Biochemist: What surface does this antibody Fv cover on its target, an NTF2 fold domain-containing protein from Pseudomonadota?

The target: MKIHHWLLTCMFIYPSLAARADSGAQPVTEQQALRLTEIYVTQHYGKETAQAQKPYRVKKDGEHWIISGKPPKALGGNFRAVIGANGQLEKITHSK

The starting Fv: VH: EVQLEESGGGLVTPGGSLRLSCAASGYTFSSYYMSWVRQTPEKRLEWVAFINSSGSSTSYPDTVKGRFTISRDDAKNTLYLQMSSLQSEDTAMYYCTRIWQGGFAYWGRGTTLTVSS VL: QAVVTQESALTTSPGETVTLTCRSSTGVDAEYVLFNWVQEKPDHLFTGLIGATDNRFAGVPVRFSGSLIGGKAALTITGAQTEDEAIYFCALNFIITAVFGGGTKLTVL

The predicted pose of the binder on its target:
Amino acid sequence: MKIHHWLLTCMFIYPSLAARADSGAQPVTEQQALRLTEIYVTQHYGKETAQAQKPYRVKKDGEHWIISGKPPKALGGNFRAVIGANGQLEKITHSK
Amino acid sequence: EVQLEESGGGLVTPGGSLRLSCAASGYTFSSYYMSWVRQTPEKRLEWVAFINSSGSSTSYPDTVKGRFTISRDDAKNTLYLQMSSLQSEDTAMYYCTRIWQGGFAYWGRGTTLTVSS
Amino acid sequence: QAVVTQESALTTSPGETVTLTCRSSTGVDAEYVLFNWVQEKPDHLFTGLIGATDNRFAGVPVRFSGSLIGGKAALTITGAQTEDEAIYFCALNFIITAVFGGGTKLTVL
């Protein structure tokens, strides 16, 4: 008759909703990362570049978002941005 | 609960040096950008330093560049501000902040620096 | 360097909707910069409210909202409360730099 002990153990092991109340611990969403990237690309490379390279490609890599402009059909490059879990721009480059 | 606690403020004569510390708890310190912001006696807020999560990139306004150095020790969950060549205009309350989505989301209670003869 | 301009003071009453504004002197399109809002209450108590122009930080009351109105950043308090009496700072963020406005003192009578 050990069901009571198992339930108590699960209660103490499982993090409560209160333990997740840190408002700054939640990573940015894909949609937030895409919106932030558009702003960062505009600030770095201009509005025309940011708009011309849509739709953006998105890949999650650990706690980071890897976001790039649409690959060109011809010669020319695209942007690549690394967005941190907190929404900060960690790196941005543009290939040729 | 996120907590930031600054220390190391005090009275310094012009030209002097001082290091501020900020003890962080309640979150994964190594995952976040951090900043120092000061409030002058005139109640204006001025950003004075940024550091990224790895510590590989820092930024400063021209008013303190070359005199102030932000650093972090992730093993100790501590942010630092090394200040040198202090001037009367550096008199302020200094706050440690955690950055979130381009904003100053969490603030400490501040530590006071007074630069006076 | 950019100058960020805010109203110096505003007065409202409990239950009313009040909007604080924030404008950059650089003429940079407000849609392409990151604004954030910070509240200062007595005894040097600073709290972040809004990041990335319109993202309310978790734990911030839902009556606070951020937006763009007429080329300015705006902080709207829908149904102001007496505890909302504070100084509200706007900041303009450019990647890893920031410029603060002078702050708006909100009085709730």

Structural biologist: It covers a helical face from Arg35 to Lys47, the stretch from Asp22 to Val28, and a loop and strand from Ala85 to Glu90. Numbering is sequential along each chain. All structures and changes in binding here come from computation, not measurement.

Biochemist: The first trial is heavy-chain Tyr106Ser. What happens?

Structural biologist: The tyrosine hydrogen-bonds to the backbone of target Ser23. Predicted affinity holds level, so the parent sequence, our running best, stays. Serine makes no lasting contact, suggesting that bond is dispensable.

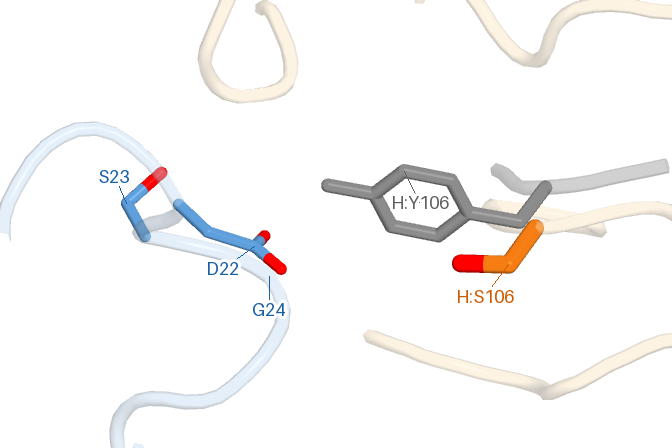
Heavy-chain Tyr106Ser, with the old side chain gray, the new one orange, and target Asp22, Ser23 and Gly24 blue. Only one of the repeated predictions is pictured each time, with dashes for its possible hydrogen bonds; the text counts only contacts that most of the models share.

Biochemist: And heavy-chain Tyr33Arg?

Structural biologist: This tyrosine lies against target Gln88 and Glu90 and hydrogen-bonds to the Leu89 backbone. Predicted affinity falls. The variant cannot be placed reliably, leaving the cause unclear.

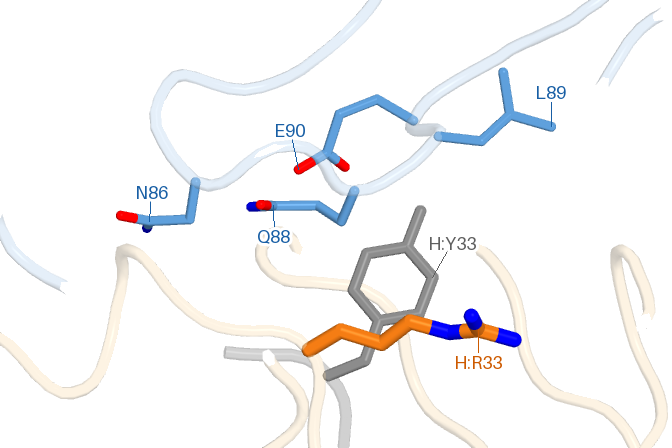
Heavy-chain Tyr33Arg beside target Gln88, Leu89 and Glu90.

Biochemist: What about heavy-chain Gln101Glu?

Structural biologist: The glutamine touches target Val28 and shares a backbone hydrogen bond with Asn86. Predicted affinity falls, with no dependable binding geometry. A charge may be unwelcome beside the nonpolar valine.

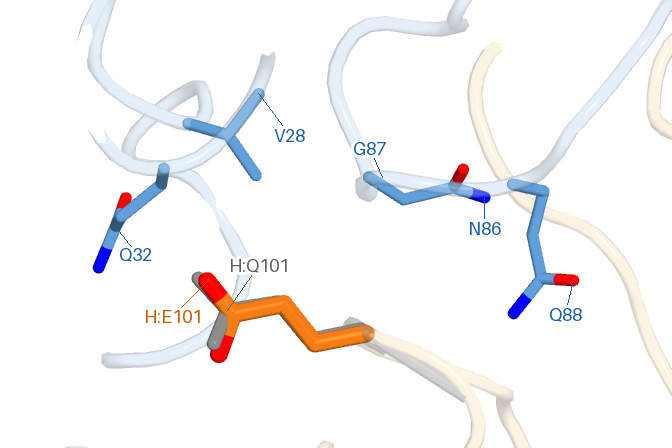
Heavy-chain Gln101Glu overlaid on the parent complex near target Val28 and Asn86.

Biochemist: Light-chain Tyr32Asp?

Structural biologist: That tyrosine rests on target Thr42 and Lys47, hydrogen-bonding to Lys47 and, through its backbone, Gln43. Predicted affinity falls. The new arrangement is uncertain, but aspartate probably cannot replace the ring's packing.

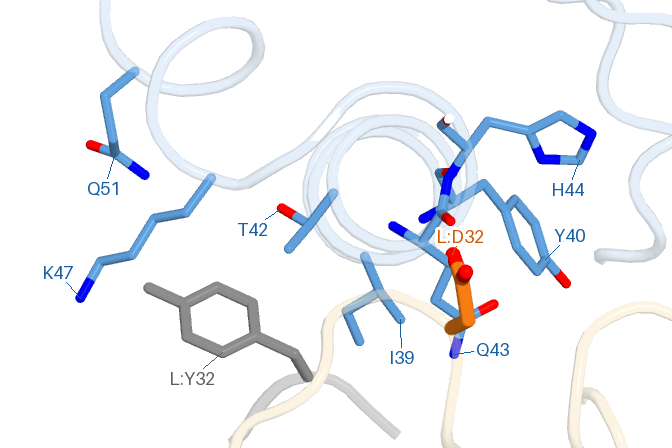
Light-chain Tyr32Asp overlaid on the parent complex near target Thr42, Gln43 and Lys47.

Biochemist: Suppose heavy-chain Gly102Glu accompanies light-chain Tyr32Val/Asp54Asn.

Structural biologist: The glycine grazes target Gln88, the tyrosine covers Thr42 and Lys47, and the aspartate forms a salt bridge with Arg35. Together the substitutions lower predicted affinity. No trustworthy structure emerges, and none can be blamed individually.

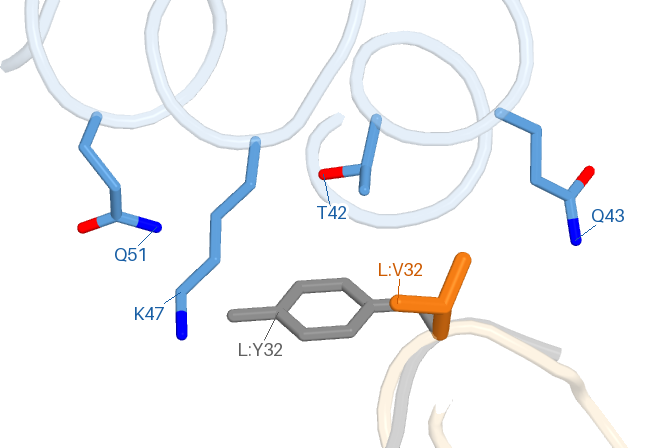
Light-chain Tyr32Val overlaid on the parent complex near target Thr42 and Lys47.

Biochemist: How does light-chain Leu34Arg fare?

Structural biologist: The leucine nestles against target Leu36, Ile39 and Tyr40. With arginine, predicted affinity falls. Its placement is unresolved, though this hydrophobic patch likely resists burying a charge.

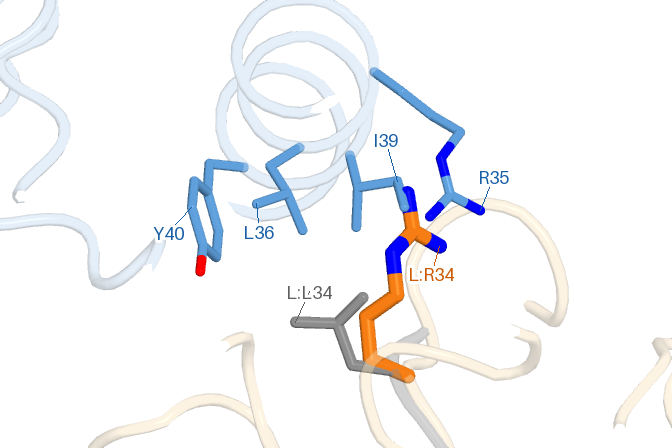
Light-chain Leu34Arg overlaid on the parent complex near target Leu36, Ile39 and Tyr40.

Biochemist: And heavy-chain Tyr33Trp?

Structural biologist: The tyrosine lies along target Gln88 to Glu90. Predicted affinity rises sharply, and this becomes the parent sequence. Tryptophan keeps the Gln88 packing and trades the Leu89 hydrogen bond for one to Glu90, perhaps fitting the strand better. Elsewhere, light-chain Asp29 pairs with target Lys47, and light-chain Tyr32 reaches target Glu38.

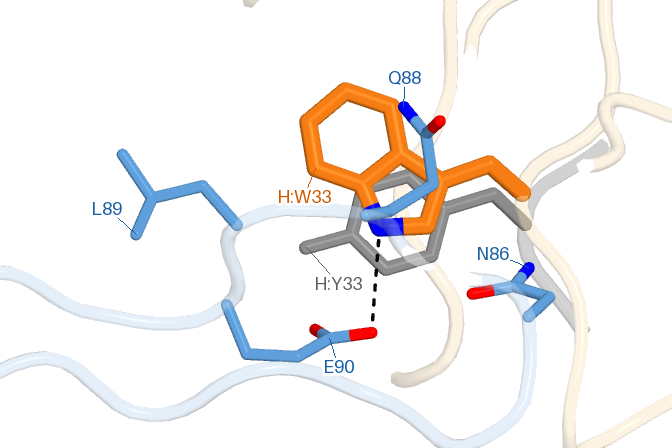
Heavy-chain Tyr33Trp beside target Gln88, Leu89 and Glu90.

Biochemist: What does heavy-chain Gln101Tyr do?

Structural biologist: The glutamine meets target Val28 and the Asn86 backbone. Predicted affinity rises, so the substitution joins the parent sequence. Tyrosine keeps both contacts, adds packing against Gln32 and Leu36, and hydrogen-bonds to Arg35. Reaching the helix plausibly outweighs the contacts its loop neighbours give up.

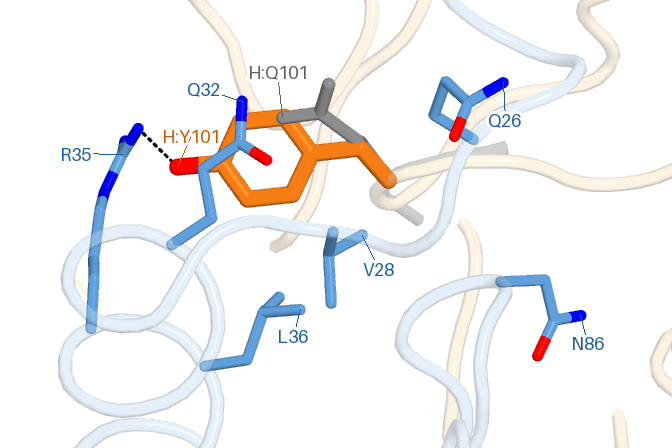
Heavy-chain Gln101Tyr among target Val28, Gln32, Arg35 and Leu36.

Biochemist: Light-chain Asp54Tyr?

Structural biologist: The aspartate pairs with target Arg35. Predicted affinity falls. Tyrosine finds no stable partner, and heavy-chain Tyr101 also loses its bond to that arginine, so the salt bridge may help position it.

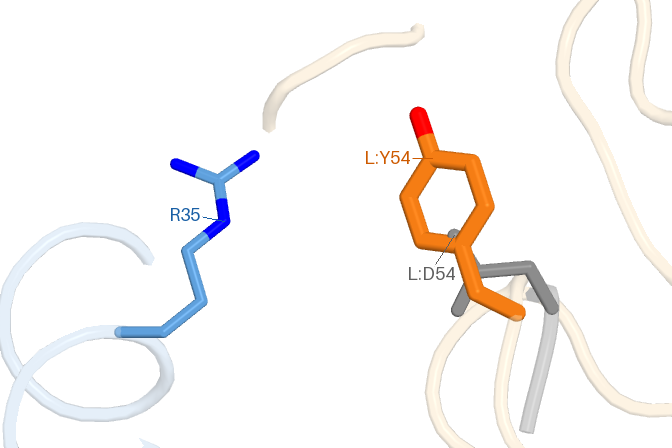
Light-chain Asp54Tyr beside target Arg35.

Biochemist: What about light-chain Tyr32Arg?

Structural biologist: The ring now contacts target Ile39, Thr42 and Lys47. Here predicted affinity falls. Arginine retains only Thr42 and the backbone bond to Gln43, suggesting that a flexible chain covers this helix less well than a ring.

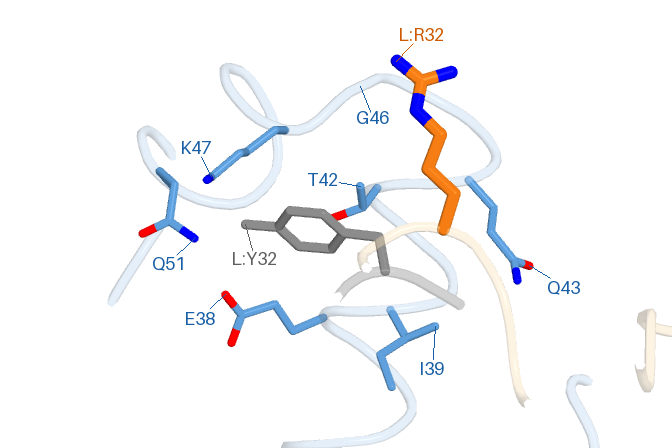
Light-chain Tyr32Arg beside target Ile39, Thr42, Gln43 and Lys47.

Biochemist: And light-chain Asp54Trp?

Structural biologist: This replaces the acidic partner of target Arg35. Predicted affinity falls steeply. Tryptophan makes no persistent contact, and the light-chain Ala52 backbone also releases the arginine. Losing the charge pair is again the likely cost.

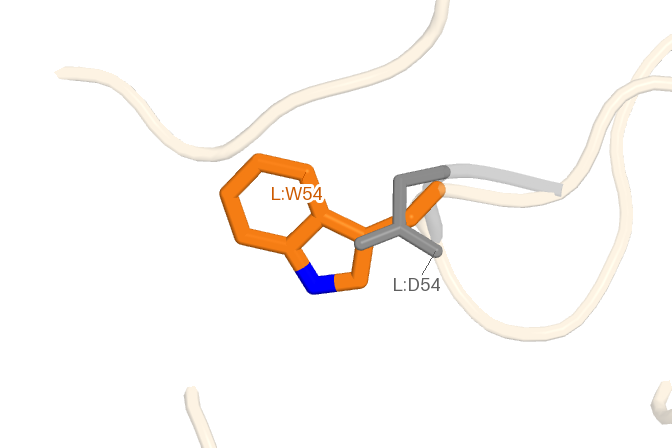
Light-chain Asp54Trp, with the parent binder overlaid on the new pose and no target residue close enough to draw.

Biochemist: How about heavy-chain Trp33Asn?

Structural biologist: The tryptophan spans target Asn86, Gln88 and Glu90, hydrogen-bonding to the last. There is a large fall in predicted affinity. Asparagine touches only Gln88, while heavy-chain Ser53 and Ile99 lose contacts with the strand, so the surrounding interface seems to loosen.

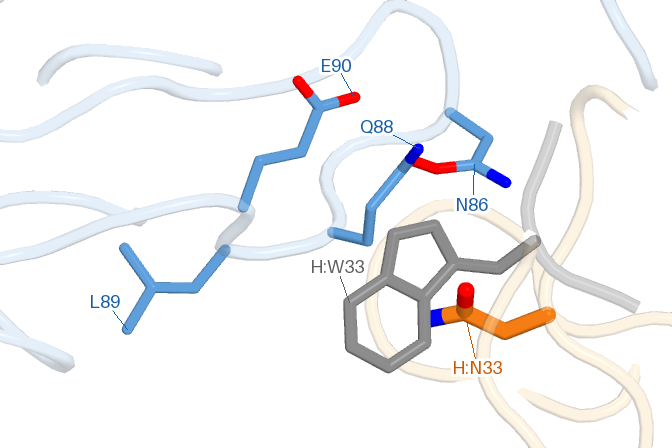
Heavy-chain Trp33Asn beside target Asn86, Gln88 and Glu90.

Biochemist: And heavy-chain Trp33Phe?

Structural biologist: Starting from those same tryptophan contacts, predicted affinity is about unchanged, and tryptophan stays. Phenylalanine lies against target Gln88 and Glu90 without the hydrogen bond, which therefore appears optional.

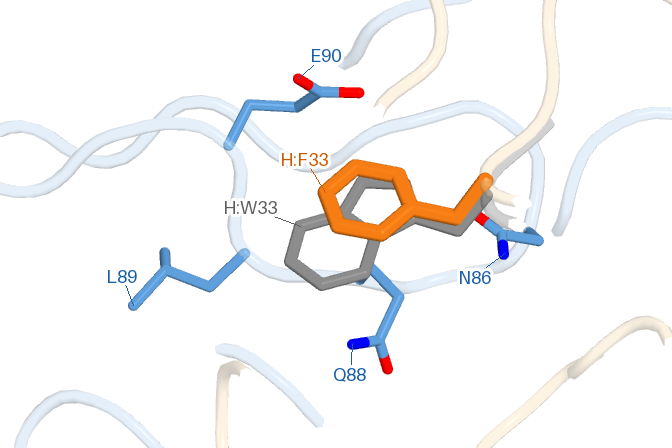
Heavy-chain Trp33Phe beside target Gln88 and Glu90.

Biochemist: What happens with heavy-chain Ser31Asp?

Structural biologist: The serine hydrogen-bonds to target Glu63. Predicted affinity falls. Aspartate still touches the glutamate but loses the bond, and the two acids probably repel.

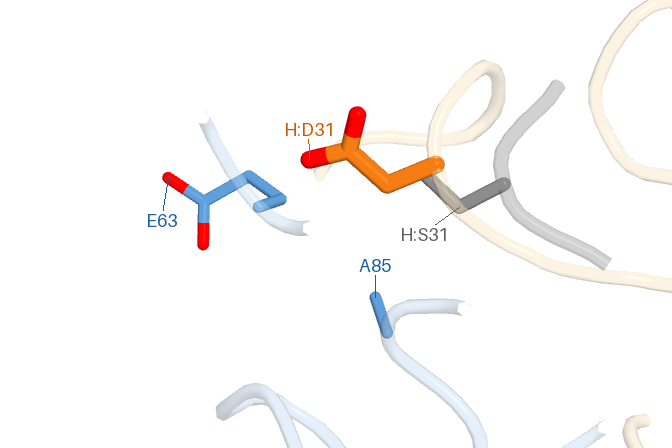
Heavy-chain Ser31Asp beside target Glu63 and Ala85.

Biochemist: Take heavy-chain Trp33Asp/Tyr101Gly with light-chain Ile95Leu.

Structural biologist: The tryptophan covers the target strand, the tyrosine reaches Val28 and the helix, and the isoleucine contacts Tyr40, His44 and Leu89. Predicted affinity falls a long way, without a credible modelled complex. Removing two rings could explain it, but the substitutions' effects cannot be separated.

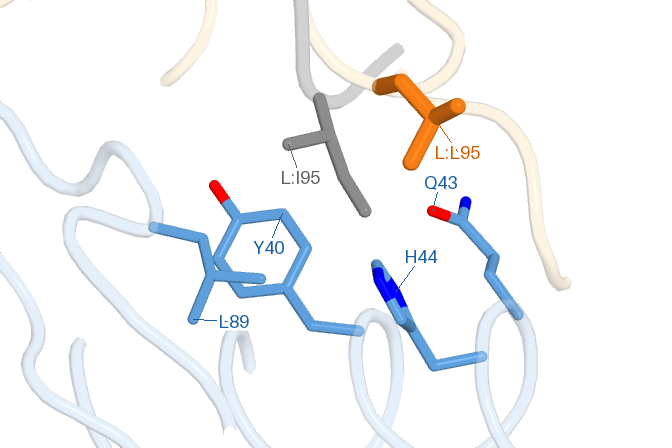
Light-chain Ile95Leu overlaid on the parent complex near target Tyr40, His44 and Leu89.

Biochemist: Light-chain Asp29Ser?

Structural biologist: The aspartate now only brushes target Lys47. Predicted affinity hardly moves, and the parent sequence stands. Serine has no regular contact, but light-chain Glu31 forms a salt bridge with the lysine, possibly compensating.

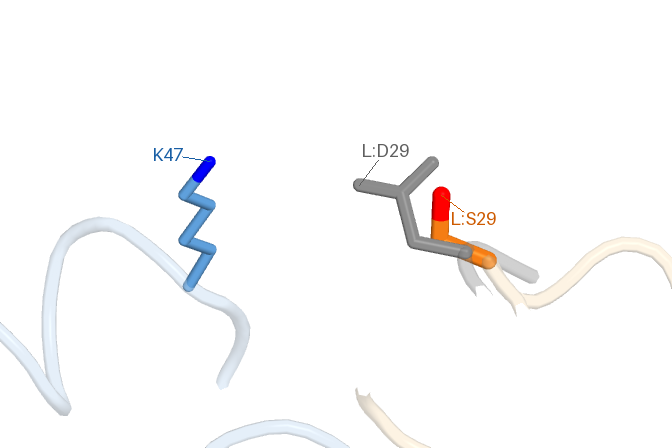
Light-chain Asp29Ser beside target Lys47.

Biochemist: What of heavy-chain Ala105Asp with light-chain Val28Ala/Phe57Tyr?

Structural biologist: None of the original residues consistently touches the target. Predicted affinity rises, and all three substitutions enter the parent sequence. The new tyrosine skims target Ser23, the alanine stays out of contact, and the aspartate sits near target Asp22 despite their like charges. That explains little. The benefit may be indirect, since heavy-chain Arg98 gains a salt bridge to that Asp22 and heavy-chain Val2 settles against it. No single substitution can take credit.

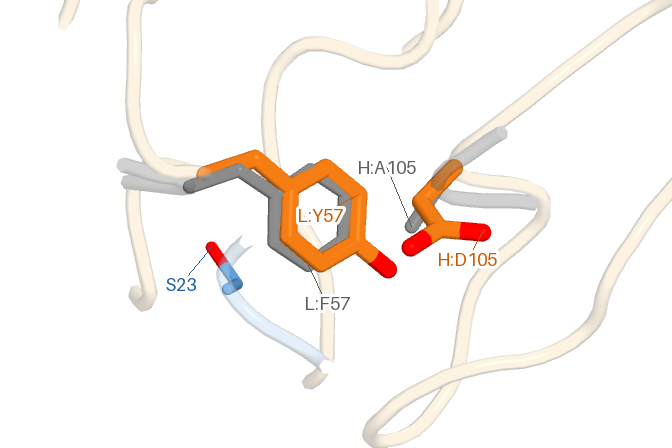
Light-chain Phe57Tyr and heavy-chain Ala105Asp with target Ser23.

Biochemist: And heavy-chain Trp33Gly?

Structural biologist: The tryptophan rests on target Gln88 and Glu90, bonding to the latter. Predicted affinity remains similar, so tryptophan is kept. Glycine scarcely reaches Asn86, but heavy-chain Phe50 now meets target Gln88 and heavy-chain Asn52 bonds to target Glu90. Neighbours may fill the vacancy in a way that asparagine does not allow.

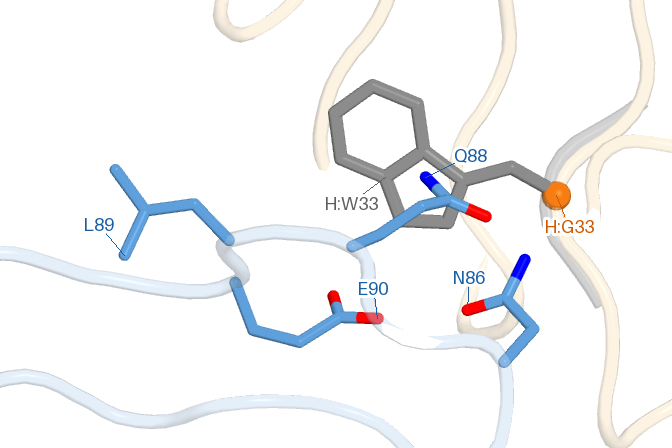
Heavy-chain Trp33Gly beside target Asn86, Gln88 and Glu90.

Biochemist: Which design comes out best?

Structural biologist: The one with heavy-chain Tyr33Trp/Gln101Tyr/Ala105Asp and light-chain Val28Ala/Phe57Tyr. Its predicted affinity is far above the start's, and its interface is modelled with confidence.

Its sequence: VH: EVQLEESGGGLVTPGGSLRLSCAASGYTFSSYWMSWVRQTPEKRLEWVAFINSSGSSTSYPDTVKGRFTISRDDAKNTLYLQMSSLQSEDTAMYYCTRIWYGGFDYWGRGTTLTVSS VL: QAVVTQESALTTSPGETVTLTCRSSTGADAEYVLFNWVQEKPDHLFTGLIGATDNRYAGVPVRFSGSLIGGKAALTITGAQTEDEAIYFCALNFIITAVFGGGTKLTVL

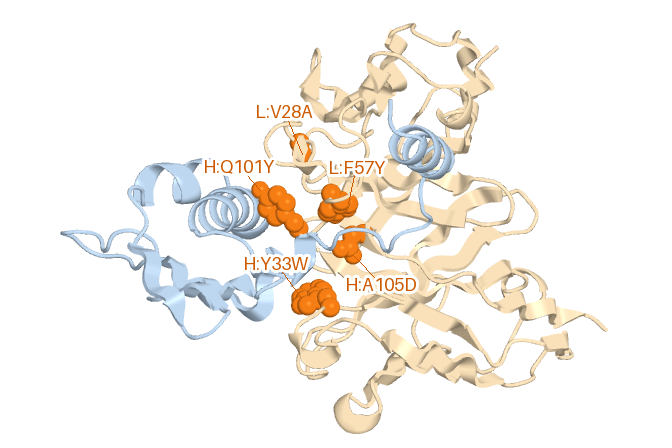
The final complex, with the target pale blue, the binder pale orange and side chains that differ from the start as orange spheres.

Biochemist: So what does this target want from a binder?

Structural biologist: The predictions favor tyrosine at heavy-chain 101, reaching target Val28, Leu36 and Arg35, and tryptophan at heavy-chain 33, against target Gln88 and Glu90. Phenylalanine or even glycine does about as well at 33, so size alone is no guide. On the light chain, they favor an aromatic Tyr32 along the helix, a hydrophobic Leu34 on the nonpolar patch, and an acidic Asp54 facing target Arg35. The heavy-chain Arg98 salt bridge to target Asp22 may also help.

They disfavor arginine or asparagine at heavy-chain 33, acids at heavy-chain 31 and 101, aspartate or arginine at light-chain 32, arginine at light-chain 34, and large rings at light-chain 54.